# Antibody Fv designs against the addiction module component from Hyphomicrobiales

Target sequence: MAKLSAAELEEAKLDPSTVFDRPQDVLSADGLSEADKRAILKRWEMDADALLRAGDEGMDEDAASGELVRAVRSALDKLDSK

Starting Fv, with each chain numbered sequentially: VH: QVQLVQSGAEVKKPGESVKVSCKASGYNFLLLRIHWVRQAPGQGLEWMGWIRALYGETQYNEKFKGRVTITADKSTSTAYMELSSLRSEDTAVYYCARPKRLAFYWGQGTTVTVSS VL: DIQMTQSPSSLSASVGDRVTITCKASQNIDNNLAWYQQKPGKAPKLLISSASSLESGVPSRFSGSGSGTDFTLTISSLQPEDFATYFCQQNKVFPITFGQGTKVEIK

Folding the sequences together gives this model.
């Protein structure tokens, strides 16, 4: 797991999916504080929720958005249970 | 994997506008951040700005003095870059790109020629 | 804005030569530097991210080093397909800026 630079950390907090492939990868990232991990996952949750509410009619849809929301919330739950 | 496919070459006269498209596939378009970068003949690369369609967020390079407008069409998964009040020095190849860990993966480029 | 200055602007080399290209940032960018290869008529192709991380599928003869303000791209044994222009890019702060490019020519 490659350590993030300060600039990559800021990118992750603004646009998590450009830095991490999956929400659970945030949990295992080296060199991140629990506060940083939470900030990244909360932003990802916000983005995933907004995506689900946007309901793009051409999309296939909402199954993929729902999976993302569940994955983010699962990662947040695991972070909280430590 | 994300693919970025751009519209075809354009020939314009000074004072006109050009609108270049960049269709994204292989990922949810609303989450993508799409950057625009241009390259004049024999010159280096010049960052123009970015858009993230989910929130309508944009950021522009001030060098373009408000001549650039970046927009997105959610229904077609397409970002657009419009450059107005064209000058001959705007002749360039225009690229869209997406970041991954801050590095860019590029579309194929669109040649815009501005001549009288 | 962070200025990125490459050296040299161009060079000529033979197949098998070791080629070194440098990139200097006008201020500290940590390791937030990428290297791209661009062939005529083609889009830039990512070679190196984070100053030294080799992109998947890029030949191991390419390597990057440096941090802070001084960075180097090395091609350990130049091949015929390495004729191209090489650009560095800082990605620490906006506006994102690029070096002016280094054209590598072969005889």
């Amino acid at each position: 797991m490659a350590k993030l630079s300060a600039a990559e950390l800021e990118e992750a907090k603004l646009d998590p999916s450009t830095v991490f492939d999956r929400p659970q990868d945030v949990l295992s990232a080296d060199g991140l504080s629990e506060a940083d991990k939470r900030a990244i996952l909360k932003r990802w949750e916000m983005d995933a929720d907004a995506l689900l509410r946007a309901g793009d009619e051409g999309m296939d849809e909402d199954a993929a958005s729902g999976e993302l929301v569940r994955a983010v919330r699962s990662a947040l739950d695991k972070l909280d249970s430590k | 994997q994300v693919q970025l496919v751009q519209s075809g070459a354009e020939v314009k006269k000074p004072g006109e506008s050009v609108k270049v498209s960049c269709k994204a596939s292989g990922y949810n378009f609303l989450l993508l951040r799409i950057h625009w970068v241009r390259q004049a003949p024999g010159q280096g690369l010049e960052w123009m700005g970015w858009i993230r369609a989910l929130y309508g967020e944009t950021q522009y390079n001030e060098k373009f003095k408000g001549r650039v407008t970046i927009t997105a069409d959610k229904s077609t998964s397409t970002a657009y870059m419009e450059l107005s009040s064209l000058r001959s020095e705007d002749t360039a190849v225009y690229y869209c790109a997406r970041p991954k860990r801050l590095a860019f993966y590029w579309g194929q480029g669109t040649t815009v020629t501005v001549s009288s | 804005d962070i200025q990125m200055t490459q050296s040299p602007s161009s060079l000529s080399a033979s197949v098998g030569d070791r080629v070194t290209i440098t990139c200097k940032a006008s201020q500290n960018i940590d390791n937030n530097l990428a290297w791209y290869q661009q062939k005529p008529g083609k889009a830039p192709k990512l070679l190196i991210s984070s100053a030294s991380s080799l992109e998947s599928g890029v030949p191991s003869r390419f390597s990057g080093s440096g941090s802070g303000t001084d960075f180097t791209l090395t091609i350990s044994s130049l091949q015929p397909e390495d004729f191209a222009t090489y650009f560095c890019q800082q990605n620490k702060v906006f506006p994102i800026t690029f070096g002016q490019g280094t054209k590598v020519e072969i005889k």

Every structure and outcome below was computed, and none rests on a binding measurement.

## Design 1: VH R33F

VH R33F gave a large predicted loss against the starting Fv. In CDR-H1, R33 had formed salt bridges with target E11 and D15, whereas the variant could not be placed reliably. Phenylalanine offers neither charge nor hydrogen-bond donors, which probably left it ill suited to these two carboxylates.

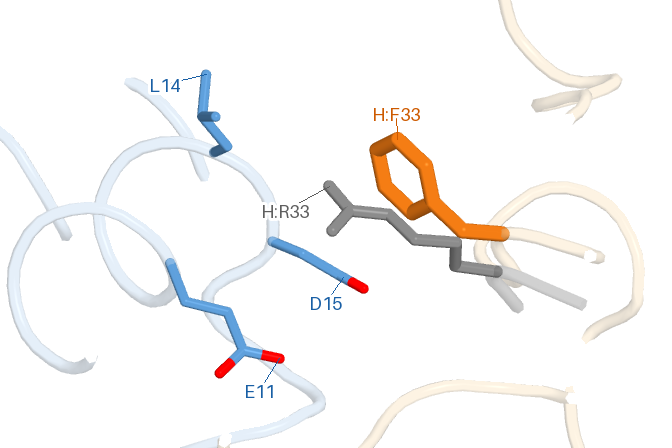
VH R33F near target E11, L14 and D15, with the old side chain gray, the new one orange and target residues blue. Each close-up shows one of several predicted models, with close polar atoms joined by dashes; some don't hold up in repeat predictions, and the text doesn't count them.

## Design 2: VH L30I

VH L30I came out behind in the prediction. The CDR-H1 leucine had rested against target L51, but with isoleucine the binding position became uncertain. Both side chains are hydrophobic and equal in size, so branching closer to the backbone may have disturbed the fit or the loop.

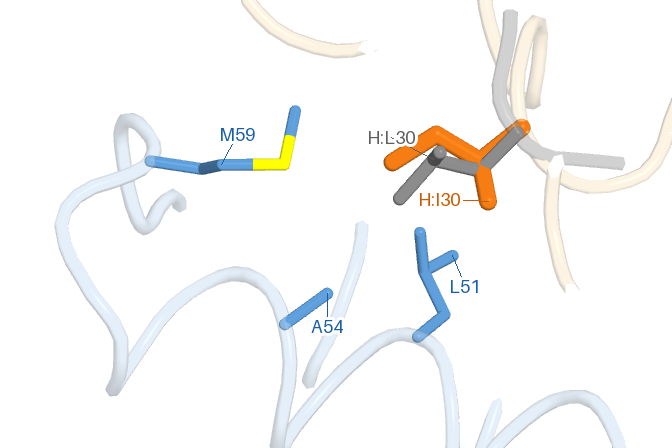
VH L30I beside target L51, A54 and M59.

## Design 3: VH L30F + VH R101Y

VH L30F + VH R101Y was far inferior by the score, and no dependable complex emerged. Phenylalanine added bulk where L30 had met target L51. In CDR-H3, tyrosine displaced an arginine that had paired with target E8, touched V19 and shared a backbone hydrogen bond with T18. Either replacement could have been responsible.

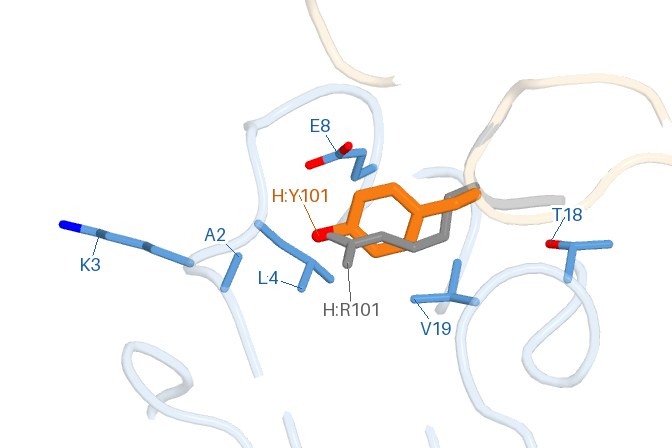
VH R101Y with target A2, K3, L4, E8, T18 and V19.

## Design 4: VL N32A

VL N32A brought a predicted gain and became the incumbent. In CDR-L1, N32 had hydrogen-bonded to target S5. The alanine only grazed target A7, and neighbouring VL N31 took up the bond to S5, although VH K100 lost its salt bridge with target D21. The smaller side chain may have let the loop settle more comfortably, but the contacts alone did not explain the gain.

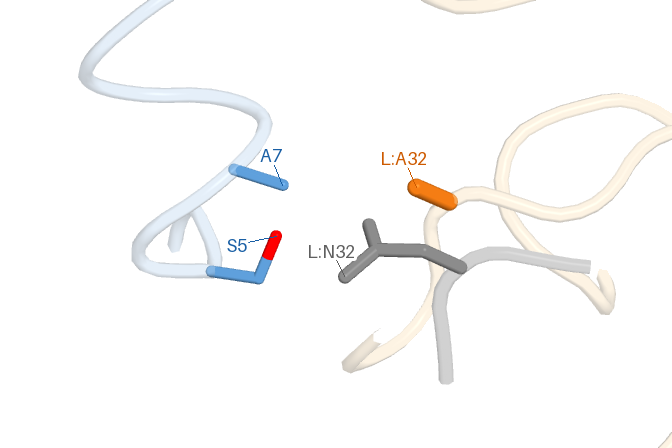
VL N32A next to target S5 and A7.

## Design 5: VH L31D + VH R101D

VH L31D + VH R101D was predicted to weaken binding greatly, and the model settled on no clear arrangement. VH L31 in CDR-H1 had lain against target D47 and L51, while VH R101 had formed a salt bridge with target E8. Each aspartate thus put negative charge where an acidic target residue had been close, making repulsion a plausible cause.

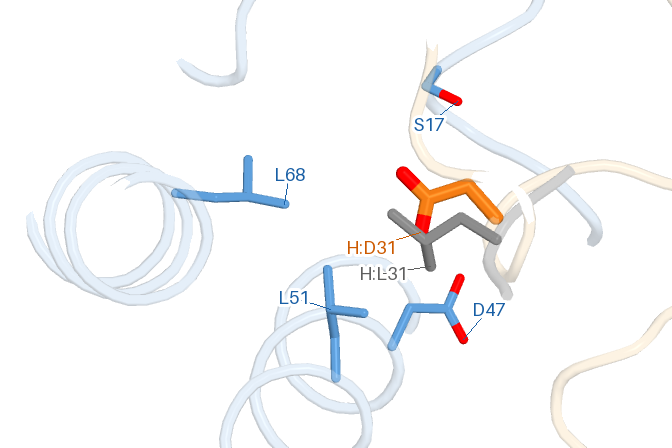
VH L31D laid onto the earlier design's pose, with target S17, D47, L51 and L68.

## Design 6: VH N28H + VH R101Y

VH N28H + VH R101Y came out ahead in the prediction, and both replacements were carried forward. In CDR-H1, H28 preserved the asparagine's contact with target L51 and also reached A64. VH Y101 gave up the salt bridge with target E8 but kept the backbone bond to T18, leaned on V19 and hydrogen-bonded to D21. VH K100 regained its salt bridge with target D21 and bonded to the S17 backbone, while VH P99 loosened from target T18.

Both rings plausibly covered more surface, though neither could be credited alone. Since tyrosine was tolerated here, VH L30F became the likelier culprit in design 3.

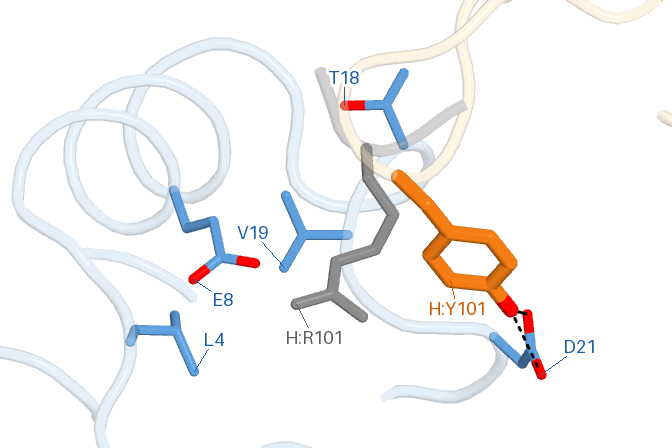
VH R101Y among target L4, E8, T18, V19 and D21.

## Design 7: VH Y55E + VH P99Y

A large predicted loss followed VH Y55E + VH P99Y. In CDR-H2, Y55 had both lain against and hydrogen-bonded to target D47. Glutamate found a salt bridge with target R43, but at the price of sitting near the like charge of D47. In CDR-H3, Y99 contacted target E11 and T18, where proline had only brushed T18, and VH R33 lost its packing against target D15. Repulsion, or a loop less constrained without proline, may have outweighed the new contacts.

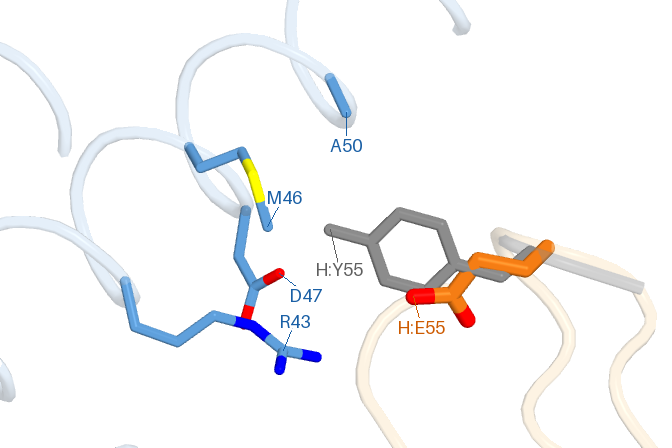
VH Y55E with target R43, M46, D47 and A50.

## Design 8: VH L102I

By the score, VH L102I was far inferior to the incumbent. This CDR-H3 leucine had nestled against target E8 and E11, and the isoleucine variant had no trustworthy placement. As at VH position 30, the result suggested that side-chain shape mattered even when hydrophobicity was conserved.

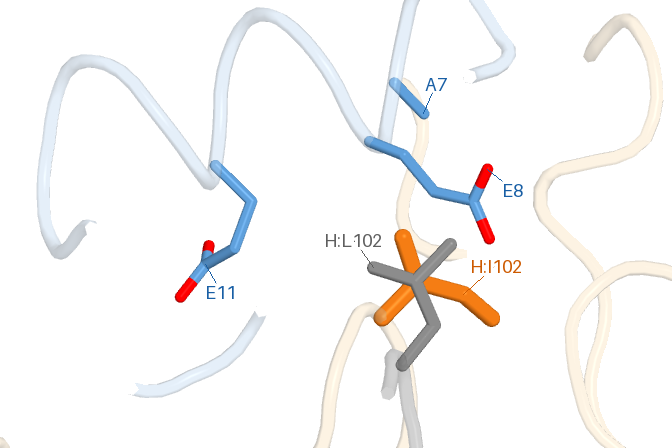
VH L102I beside target A7, E8 and E11.

## Design 9: VH Y27D + VH Y55F

VH Y27D + VH Y55F fell far behind in the prediction, leaving the docking unresolved. Aspartate removed the CDR-H1 ring that had touched target S17. Phenylalanine kept the ring at VH position 55 but lacked the hydroxyl for a side-chain hydrogen bond to target D47. The two effects could not be separated.

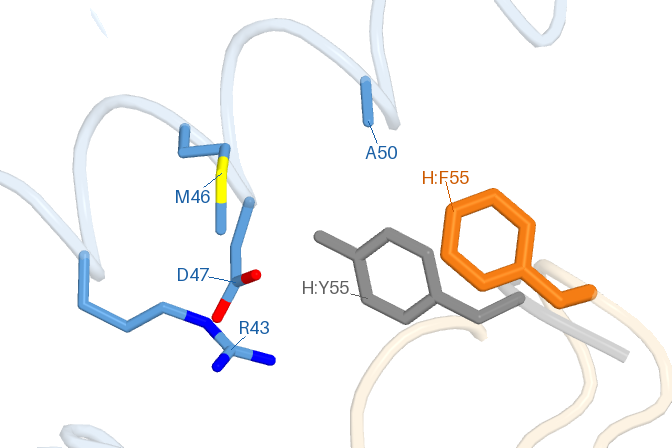
VH Y55F laid onto the earlier design's pose, with target R43, M46, D47 and A50.

## Design 10: VH Y27S + VH H28F

VH Y27S + VH H28F produced a large predicted loss. VH Y27 had contacted target S17, and VH H28 target L51 and A64, but neither new residue held a consistent contact. The Fv shifted, breaking the salt bridges from VH R33 to target E11 and from VH R52 to target D15, and pulling VH Y55 off target D47. The original CDR-H1 pair may therefore have helped to orient the whole interface.

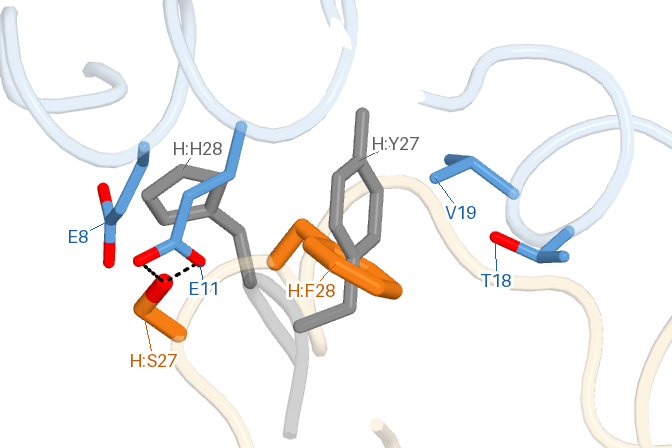
VH H28F + VH Y27S, with the old binder laid onto the new pose and target E8, E11, T18 and V19 drawn.

## Design 11: VH R33Y + VH R98N

VH R33Y + VH R98N was predicted to weaken binding sharply and yielded no credible complex. Tyrosine removed the charge that had engaged target E11 and D15, while R98 in CDR-H3 had only skimmed target S17 and T18. Together with design 1, this suggested that a ring fitted VH position 33 poorly, although R98N may also have contributed.

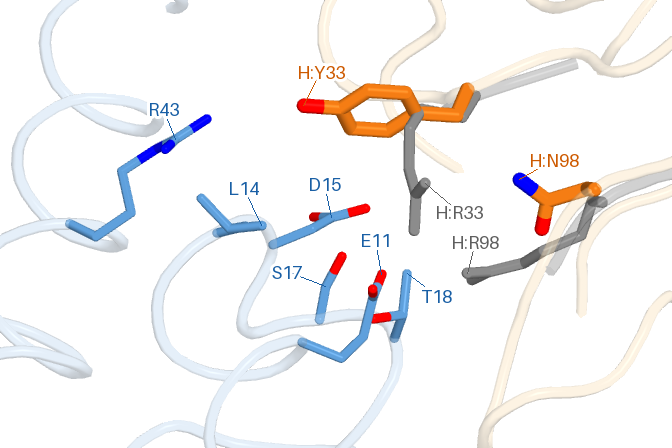
VH R33Y + VH R98N with target E11, L14, D15, S17, T18 and R43.

## Design 12: VH R33Q + VH L54V

VH R33Q + VH L54V was superior by the score and became the incumbent. Q33 replaced the salt bridges to target E11 and D15 with hydrogen bonds, and V54 in CDR-H2 kept the leucine's contact with target A50. VH R52 gained packing against target D15, VH K100 bonded to the target F20 backbone, and VH L102 lost touch with target E11. The gain belonged to the pair, but it suggested that a flexible hydrogen-bond donor could serve at VH position 33 without a charge.

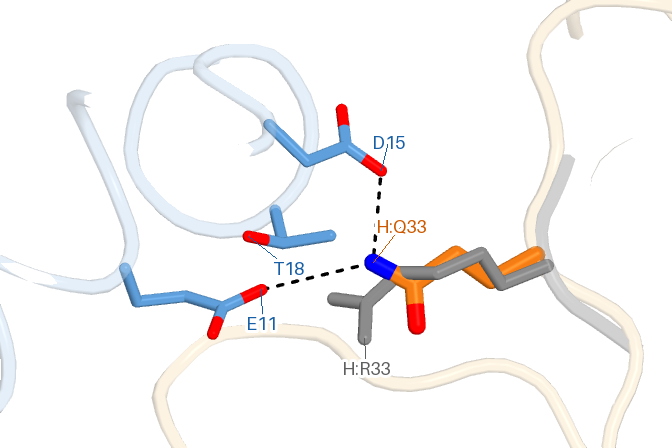
VH R33Q near target E11, D15 and T18.

## Design 13: VH H28R + VL N31I

With VH H28R + VL N31I, the Fv came out far behind in the prediction and could not be positioned with confidence. Arginine brought a long, charged side chain to the nonpolar patch at target L51 and A64. Isoleucine could not reproduce the asparagine's side-chain hydrogen bond to target S5. Either mismatch might have explained the loss.

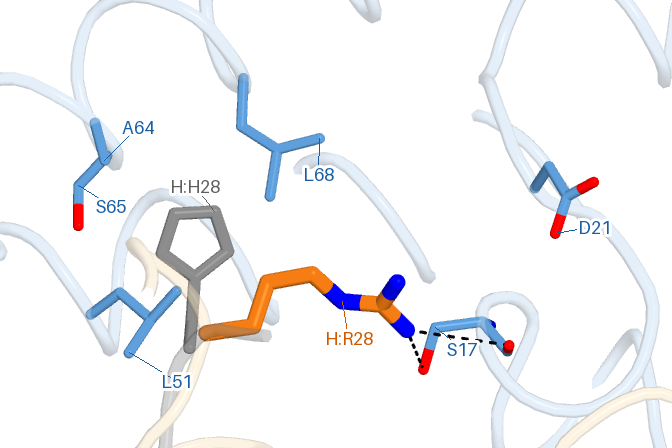
VH H28R with target S17, D21, L51, A64, S65 and L68.

## Design 14: VH Q33R + VH K100R

VH Q33R + VH K100R incurred a large predicted loss. R33 restored the salt bridges with target E11 and D15. In CDR-H3, R100 retained the lysine's links to target D21 and the S17 backbone, but not its bond to the F20 backbone or its contact with T18. VH Y27 also lost a hydrogen bond to target W44, and VH R52 its packing against target D15. Because R33 had served in earlier incumbents, the broader arginine tip at position 100 was a reasonable but unproven suspect.

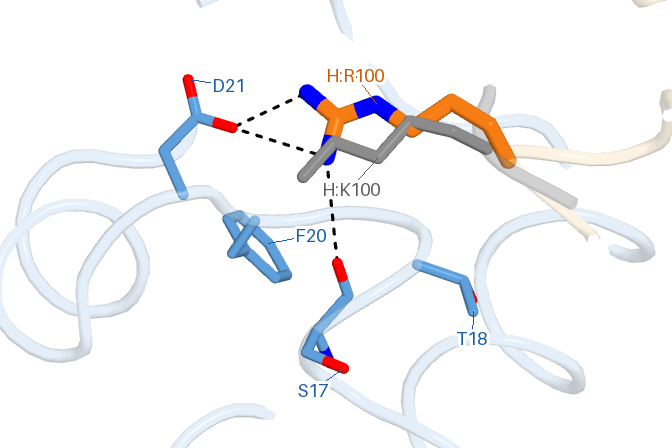
VH K100R beside target S17, T18, F20 and D21.

## Design 15: VH R52Y

VH R52Y was inferior by the score. This CDR-H2 arginine had bridged target D15 and D47, despite lying near positively charged target R43. Tyrosine hydrogen-bonded to R43 but forfeited both salt bridges, probably a poor exchange. VH L102 gained contacts with target A7 and E11, while VH K100, VH Y101 and VL D30 lost interactions with target F20, D21 and A7, respectively.

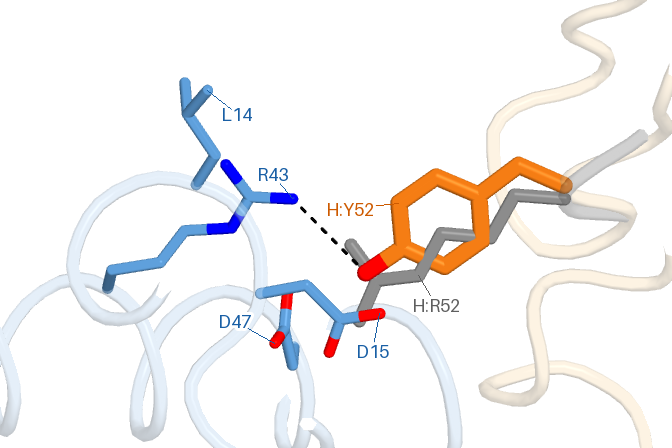
VH R52Y among target L14, D15, R43 and D47.

## The resulting Fv

Design 12 was the best overall, carrying VH N28H + VH R33Q + VH L54V + VH R101Y + VL N32A. It came out far ahead of the start in the prediction, with a confidently modelled interface.

Final sequence: VH: QVQLVQSGAEVKKPGESVKVSCKASGYHFLLLQIHWVRQAPGQGLEWMGWIRAVYGETQYNEKFKGRVTITADKSTSTAYMELSSLRSEDTAVYYCARPKYLAFYWGQGTTVTVSS VL: DIQMTQSPSSLSASVGDRVTITCKASQNIDNALAWYQQKPGKAPKLLISSASSLESGVPSRFSGSGSGTDFTLTISSLQPEDFATYFCQQNKVFPITFGQGTKVEIK

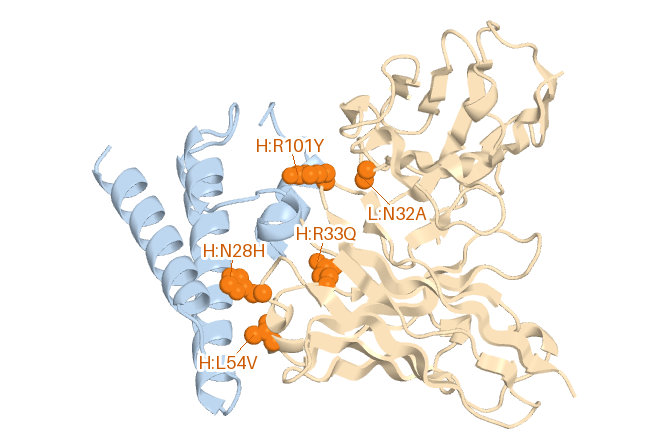
The final complex, with the target pale blue, the Fv pale orange and side chains that differ from the start as orange spheres.

## What the predictions favored against this target

At the target's acidic residues, the predictions favored hydrogen-bond donors and selected positive charges: VH Q33 for E11 and D15, VH R52 for D15 and D47, and VH Y55 for D47. The target stretch from S17 to D21 was best served by lysine at VH 100 and tyrosine at VH 101, which engaged both backbone and side chains.

Around target A50, L51, M59 and A64, the favored side chains were VH H28, L30, L31 and V54, flanked by VH Y27 at target S17 and W44. Near the target's N-terminus, the preferred arrangement had VH L102 against E8 and VL N31 bonded to S5, with a small alanine at VL 32.

The predictions argued against aromatic rings at VH 33 and 52, isoleucine at VH 30 and 102, and acidic side chains facing target E8 or D47. They also discouraged giving up VH Y27 or K100. Lessons from paired replacements remained tentative, but extra salt bridges alone did not ensure a predicted gain.